Biochemist: What surface of the target does the binder cover?

Structural biologist: The target is an actinomycete dihydrofolate reductase. The three-helix binder covers a groove of strands, helices and loops, with nonpolar patches inside and charged residues around the rim. Every structure and effect here comes from prediction, with no binding measured.

Biochemist: The target's sequence is: MGLVEVNLSMSLDGYVTGPEPDAANPLGVGGAAILRPGGERWMVDEVVAAAGAVVAGRRTYDHVDGWGEEPPFRMPVFVPTHRPRDVRVAGDTTFTFVADVETAVAMAKEAAGDKNVYIMGGASTANQALRAGLVDELNLHIEPVLLGGGAQLFADLGRQQIRLERTRLIEGPNTTHVRFRVLR

The starting binder is: DDDEEEERAERVRASLIRIAERLLDRYGVLSRADYDLVAEILESMDDADELHFFFNQFIGKLFDALDALKRR

Predicted starting complex, target first:
């Protein structure tokens, strides 16, 4: 059975937005510095090749119009939501709407077989999955910027320490890419 | 083969730019400066998987930022 993975970028000091966000500047002061792609083409190719199923948040699904009539996913997508819906098929992608993230991950693991489950989302989604013990691998892209404030990537993990083992370290031109296995 | 991949990437880029425009204009959750940067980044890529991967990461960060504002 494959791994359940998340893939996230952060500043060197652990933020996903800059300080002082407001309605006019929701990413905060300097937050745009971490919008550049965290991975090179090779990383995108690896994630796409390894994924056998995707878990995607309902807010993302809604704001991107379900990725339209030709979604990029060549594997099933599971969408946790309080408002169940019928299965949607678009192109080669099947979207299944399920009650919660635990159910979504369980169904995604079954669909993925030996391939990975990719949990798509930002810090909030990643923290929820980590707290629930659902994540096997963290793929982090550390951008060479100190933001000094803002929204922390790992701010809402509950009381448990989550221990990690580094499994891969790759230097990009300026970005540091690191993968950790989550220990249980 | 290569022409079809280029056409797919162009359709994807156009779709993502339209979504970013809605985030800016309709939803009011993206600043003009950040929209300009996102559009610039989208124009710099020529592969559909890269375009989608970037945009999905960007959306996650945007929602994290909006959630942080709501806690104020």
């Amino acid at each position: 059975m494959g791994l359940v993975e998340v893939n996230l970028s952060m500043s060197l000091d652990g933020y996903v937005t800059g300080p002082e966000p407001d309605a006019a500047n929701p990413l905060g002061v300097g937050g745009a510095a971490i919008l550049r792609p965290g991975g090179e083409r090779w990383m995108v190719d690896e994630v796409v090749a390894a994924a056998g199923a995707v878990v995607a948040g309902r807010r993302t699904y809604d704001h991107v119009d379900g990725w339209g009539e030709e979604p990029p996913f060549r594997m099933p997508v599971f969408v946790p939501t309080h408002r169940p819906r019928d299965v949607r098929v678009a192109g080669d992608t099947t979207f299944t709407f399920v009650a919660d993230v635990e159910t979504a991950v369980a169904m995604a693991k079954e669909a993925a077989g030996d391939k990975n489950v990719y949990i798509m989302g930002g810090a909030s989604t990643a923290n929820q999955a980590l707290r629930a013990g659902l994540v096997d691998e963290l793929n982090l892209h550390i951008e060479p910027v100190l933001l000094g404030g803002g929204a922390q990537l790992f701010a809402d993990l509950g009381r448990q320490q989550i221990r990690l083992e580094r499994t891969r370290l790759i230097e990009g031109p300026n970005t540091t890419h690191v993968r950790f296995r989550v220990l249980r | 083969d290569d022409d079809e991949e280029e056409e797919r990437a162009e359709r994807v880029r156009a779709s993502l730019i339209r979504i970013a425009e809605r985030l800016l204009d309709r939803y009011g959750v993206l600043s003009r400066a950040d929209y300009d940067l996102v559009a610039e980044i989208l124009e710099s890529m020529d592969d559909a998987d890269e375009l989608h991967f970037f945009f999905n990461q960007f959306i996650g960060k945007l929602f994290d930022a909006l959630d942080a504002l709501k806690r104020r």

Each step is compared with the incumbent, the best design so far. What comes of changing arginine 22 to glutamate and glutamate 50 to histidine?

Structural biologist: The pair is predicted to weaken binding. In helix 1, Arg22 grazes target His63 and Asp65, whereas glutamate makes no lasting contact. In helix 3, His50 keeps target Val44 but loses Arg41. Both mutations remove a charge complementary to the nearby target surface, so either could be responsible.

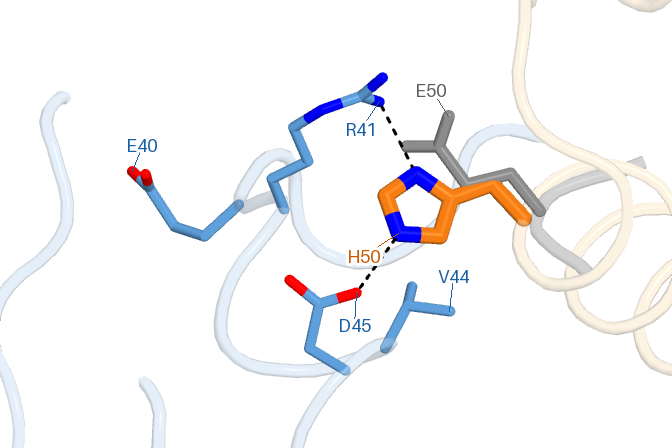
Glutamate 50 to histidine near target Arg41 and Val44, with the old side chain gray, the new one orange and target residues blue. Dashes in these pictures mark polar contacts in a single prediction; some don't hold up in repeat predictions, and the text doesn't count them.

Biochemist: How about glutamine 57 to histidine with phenylalanine 63 to tyrosine, both in helix 3?

Structural biologist: Predicted affinity is much lower. His57 keeps the hydrogen bond to target Asn7's backbone but loses the one to its side chain. Tyr63 bonds to target His63 but leaves Thr60, and binder Asp49 loses its salt bridge to target Arg74. Bulkier groups may fit poorly here, though the two effects can't be separated.

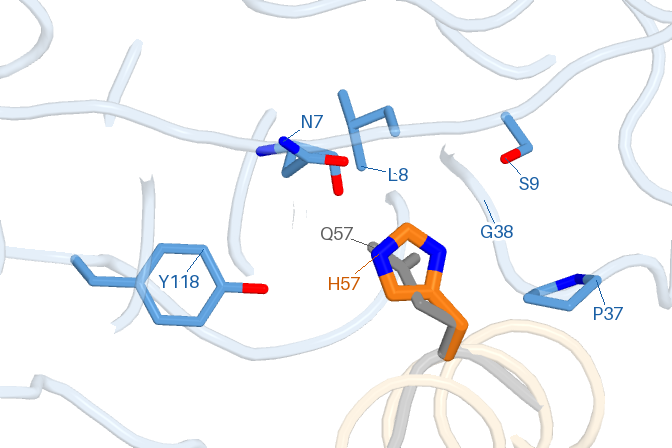
Glutamine 57 to histidine beside target Asn7, Ser9 and Tyr118.

Biochemist: And isoleucine 19 to valine?

Structural biologist: The score is essentially unchanged. Both side chains rest against target Val64 from helix 1, so the extra carbon seems dispensable. Ile19 stays.

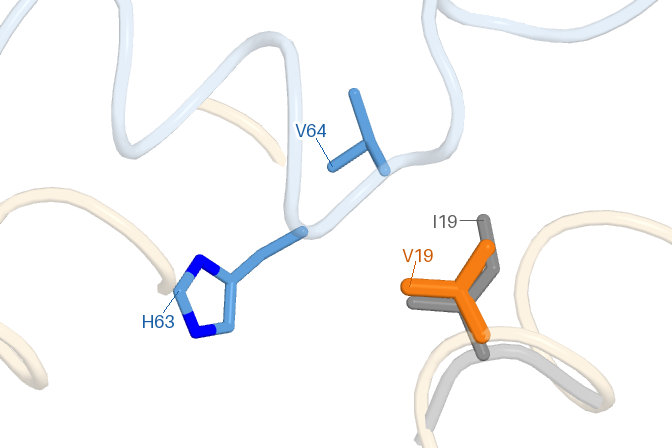
Isoleucine 19 to valine near target His63 and Val64.

Biochemist: What about serine 15 to phenylalanine, in the same helix?

Structural biologist: That is predicted to boost binding. Serine has no persistent target contact, while the ring reaches target Trp67 and Gly68, probably burying nonpolar surface. Binder Arg22 also gains a hydrogen bond to target His63's backbone. Phe15 joins the incumbent.

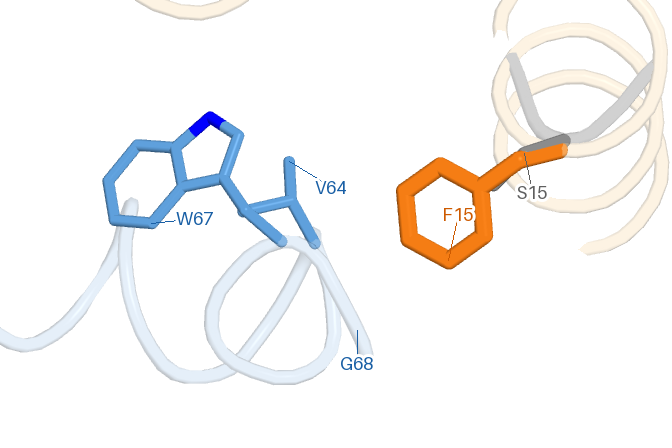
Serine 15 to phenylalanine beside target Trp67 and Gly68.

Biochemist: How does asparagine 56 to glutamine fare?

Structural biologist: It is inferior by the score. Both helix 3 amides lie against target Trp67 and Met120, but glutamine trades the hydrogen bond to Trp67 for one to Tyr118. Binder contacts with target Pro26 and Leu27 also slip. The shorter amide seems better matched to this site.

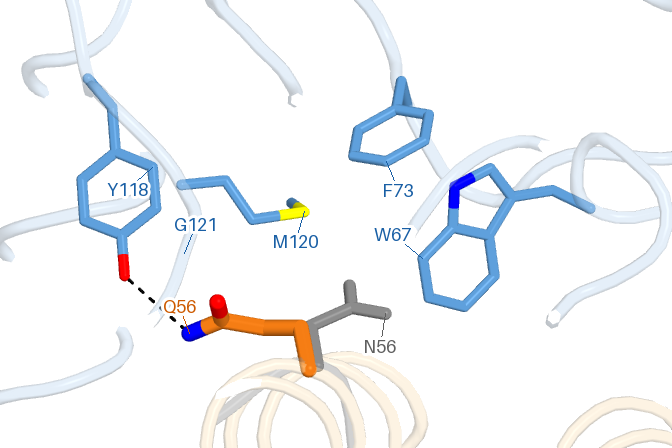
Asparagine 56 to glutamine among target Trp67, Tyr118 and Met120.

Biochemist: A turn farther along, what does glycine 60 to histidine do?

Structural biologist: Predicted affinity hardly moves. Glycine only brushes target Gly121 and Gly122. Histidine fits against both, reaches Met120 and hydrogen-bonds to Thr60. Perhaps the cost of burying a polar ring offsets those gains. Gly60 remains.

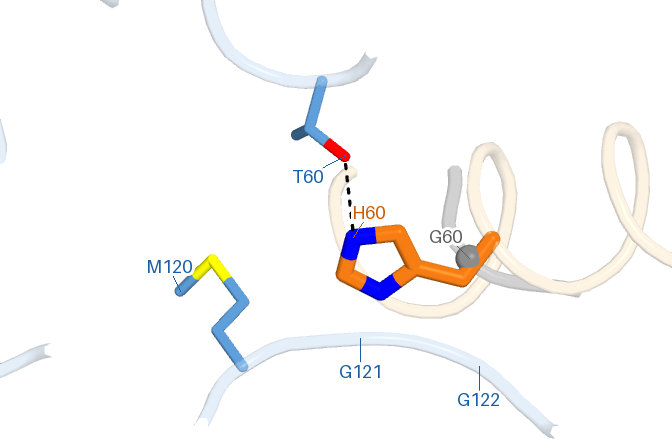
Glycine 60 to histidine beside target Thr60, Met120, Gly121 and Gly122.

Biochemist: And valine 29 to leucine together with leucine 69 to arginine?

Structural biologist: The calculation favors them, and both enter the incumbent. Loop residue 29 still only skims target Pro26, and now His63 too. Arg69, late in helix 3, keeps leucine's contacts with target Pro21 and Asp22, where a positive charge plausibly suits the acidic loop. Binder Ser31 now meets target Pro26, and binder Lys61 bonds to target Ser9's backbone, though some other contacts lapse. Neither mutation can be credited alone.

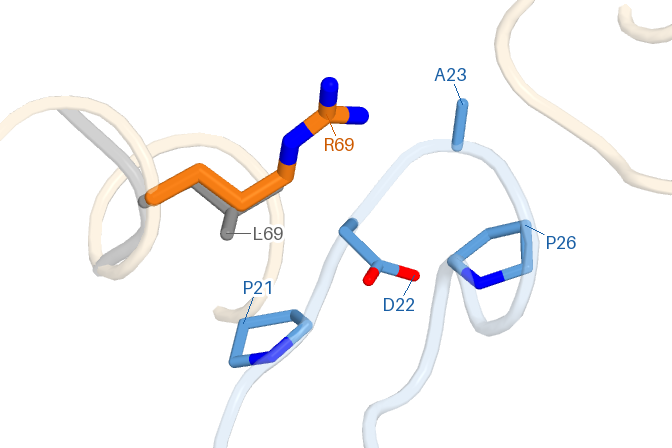
Leucine 69 to arginine beside target Pro21 and Asp22.

Biochemist: What follows from aspartate 34 to tyrosine, in helix 2?

Structural biologist: It is predicted to diminish binding. Aspartate sits at the fringe of target Pro26 and Leu27. Tyrosine presses against Pro26, but binder Ser31 loses that contact, and binder Lys61 loses target Ser9 and Ile34. Despite some new contacts elsewhere, the ring may disturb more than it adds.

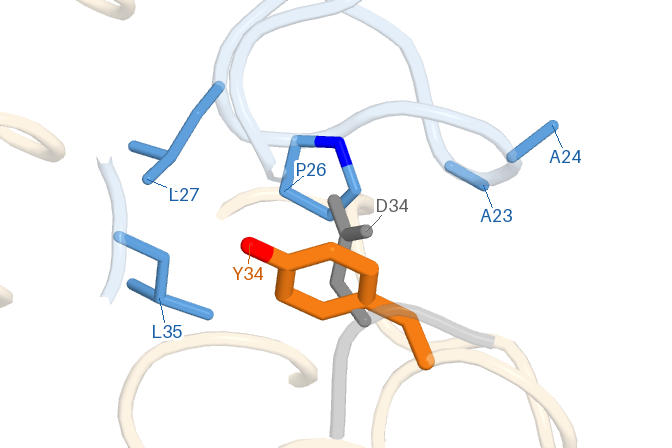
Aspartate 34 to tyrosine near target Pro26 and Leu27.

Biochemist: What of alanine 65 to tyrosine with arginine 69 to glutamine?

Structural biologist: The calculation finds little difference, so the incumbent stands. In helix 3, Tyr65 retains alanine's contacts with target Thr17, Pro21 and Leu27 and adds Gly28. Gln69 keeps target Pro21 but loses Asp22. A gain and a loss may cancel, or both may be negligible.

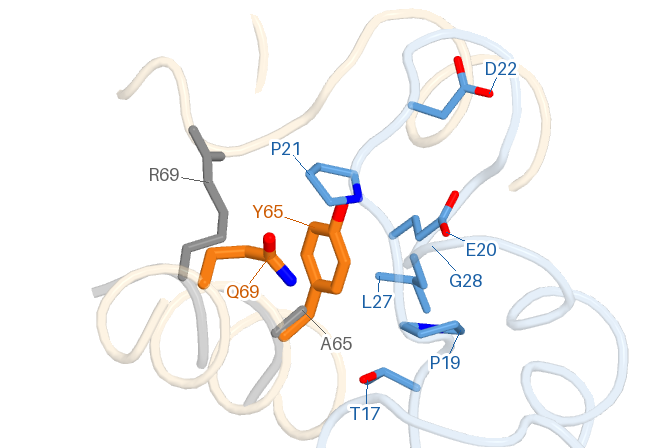
Alanine 65 to tyrosine and arginine 69 to glutamine near target Thr17, Pro21, Asp22 and Leu27.

Biochemist: And histidine 52 to tyrosine with glutamine 57 to glutamate?

Structural biologist: This pair is disfavored by the calculation. Tyr52, in helix 3, keeps target Pro72, reaches Trp67 and bonds to Glu70's backbone. In the incumbent, Gln57 hydrogen-bonds to target Asn7's backbone and Tyr118, whereas glutamate turns to Ser9. Binder Asp49 also loses its salt bridge to target Arg74. Burying an acid could be costly, but that effect isn't isolated.

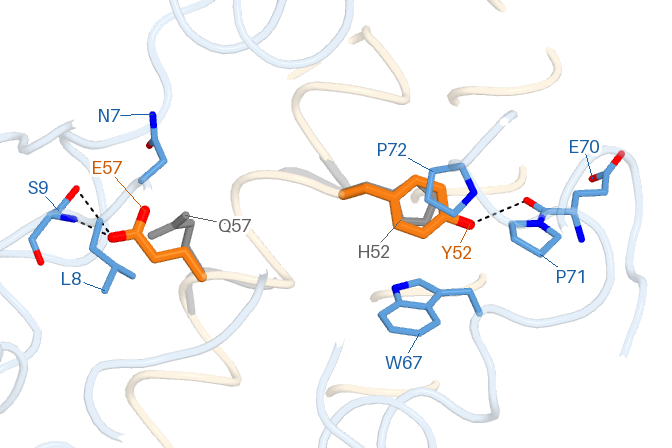
Glutamine 57 to glutamate and histidine 52 to tyrosine near target Asn7, Ser9, Trp67 and Pro72.

Biochemist: What happens with leucine 66 to glutamate, also in helix 3?

Structural biologist: Predicted binding stays about level, and Leu66 is retained. A glancing contact with target Arg59 becomes a salt bridge. Binder Asp67 already pairs with that arginine, which may leave little for another acid to add.

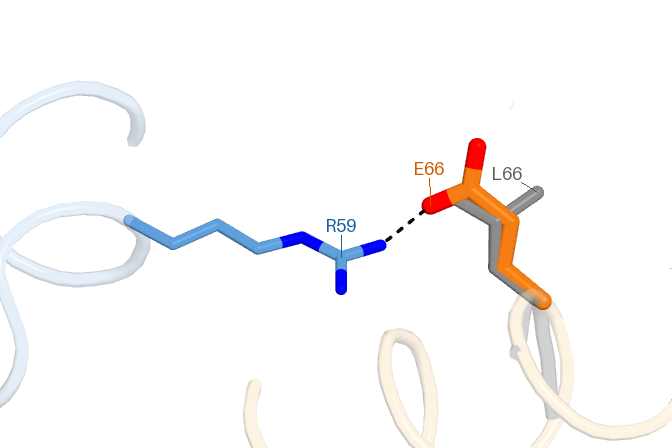
Leucine 66 to glutamate beside target Arg59.

Biochemist: And phenylalanine 58 to lysine?

Structural biologist: That is far inferior by the score. The helix 3 ring lies against target Leu35. Lysine still touches it, bonds to the backbones of target Ile34 and Arg36, and forms a salt bridge with Glu143. But the binder shifts position, and its Gln57 loses target Asn7 and Tyr118. The new polar contacts apparently cannot replace a hydrophobic anchor.

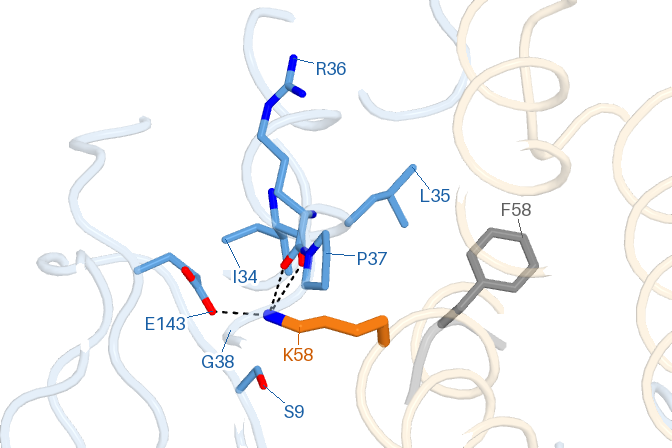
Phenylalanine 58 to lysine near target Ile34, Leu35, Arg36 and Glu143.

Biochemist: What about leucine 30 to isoleucine, paired with glutamine 57 to glutamate?

Structural biologist: Predicted affinity is lower. Either loop residue at 30 makes only marginal contact with target Pro26. Glu57 again abandons target Asn7 and Tyr118 for Ser9. Since both pairs containing it fall short, glutamate is the likelier cause, perhaps because it cannot donate hydrogen bonds as the amide does.

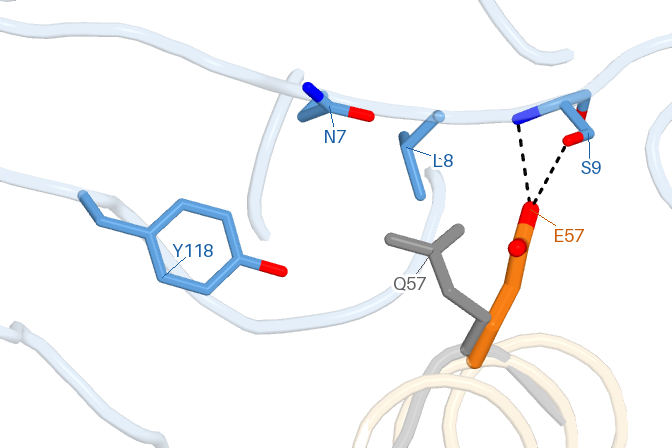
Glutamine 57 to glutamate among target Asn7, Ser9 and Tyr118.

Biochemist: How do aspartate 49 to asparagine and arginine 69 to leucine compare?

Structural biologist: Together they are predicted to weaken binding. Early in helix 3, Asn49 still touches target Val48 but loses the salt bridge to Arg74. Leu69 keeps target Pro21 but loses Asp22. Each removes a charge facing an opposite one, so both may contribute.

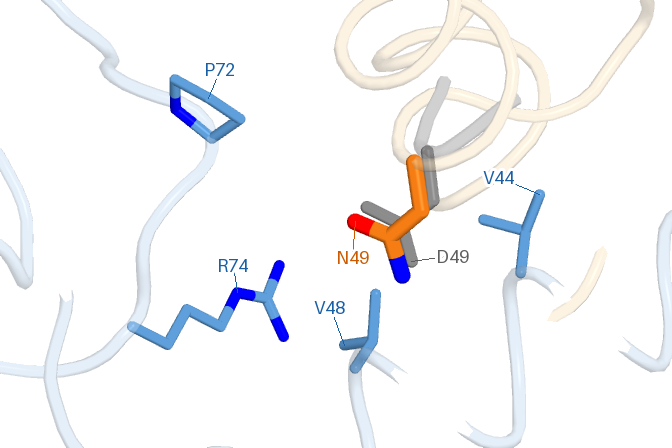
Aspartate 49 to asparagine near target Val48 and Arg74.

Biochemist: And tyrosine 35 to phenylalanine?

Structural biologist: The score is much the same, so Tyr35 stays. Neither ring at this helix 2 position engages the target consistently, which presumably makes the hydroxyl unimportant to the interface.

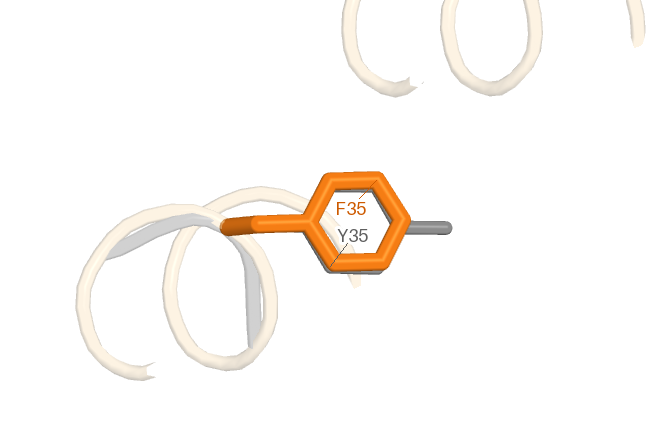
Tyrosine 35 to phenylalanine, with no target residue close enough to be drawn.

Biochemist: What about leucine 29 to histidine with arginine 69 to glutamine?

Structural biologist: The calculation disfavors them. His29 skims target Pro26 and His63 as leucine does, and Gln69 retains Pro21 and Asp22, so the direct contacts explain little. Elsewhere, binder Gln57 and Lys61 lose their bonds to target Tyr118 and Ser9, respectively. Gln69 is tolerated alongside Tyr65, which may implicate histidine, unless that tyrosine masks a loss.

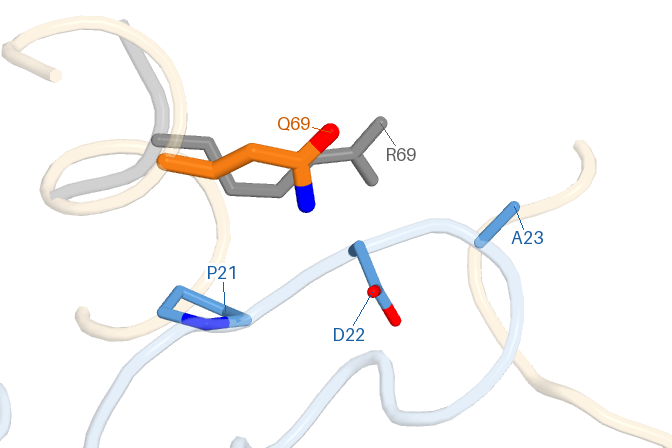
Arginine 69 to glutamine beside target Pro21 and Asp22.

Biochemist: Which design is best overall?

Structural biologist: The one carrying serine 15 to phenylalanine, valine 29 to leucine and leucine 69 to arginine. It is far superior to the start by the score, with a confidently predicted interface.

Its sequence is: DDDEEEERAERVRAFLIRIAERLLDRYGLLSRADYDLVAEILESMDDADELHFFFNQFIGKLFDALDARKRR

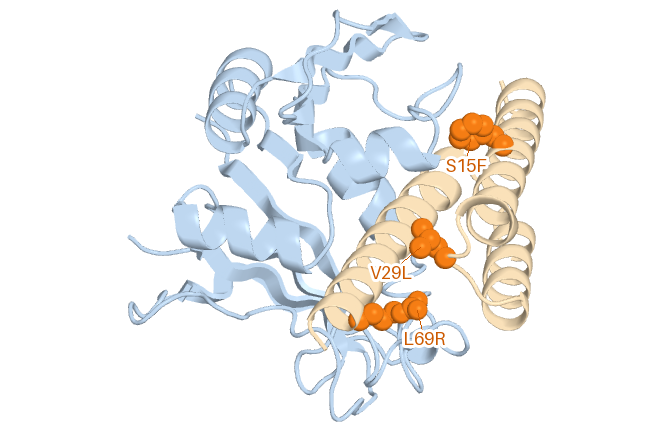
The final complex, with the target pale blue, the binder pale orange and side chains that differ from the start as orange spheres.

Biochemist: So what does this target want from a binder?

Structural biologist: The predictions favor aromatic rings at binder position 15, against target Trp67 and Gly68, and at 58, against target Leu35. They favor a short amide at 56 for target Trp67 and, from paired mutations, glutamine at 57 for target Asn7 and Tyr118. Helix 3 carries most of the interface, including Phe63 against target Arg59, Thr60 and His63, and the unvaried Phe53 and Asp64.

Around the rim, complementary charges appear preferred, though their removal is only tested in pairs: binder Arg22 near target Asp65, Asp49 near Arg74, Glu50 near Arg41, and Arg69 near Asp22. Leu29 is favored in combination with Arg69.

The calculations argue against lysine at 58, a longer amide at 56, tyrosine at 34, and probably glutamate or histidine at 57. Extra contacts from positions 60 and 66 bring no predicted gain, so preserving the central fit seems to matter more than adding contacts.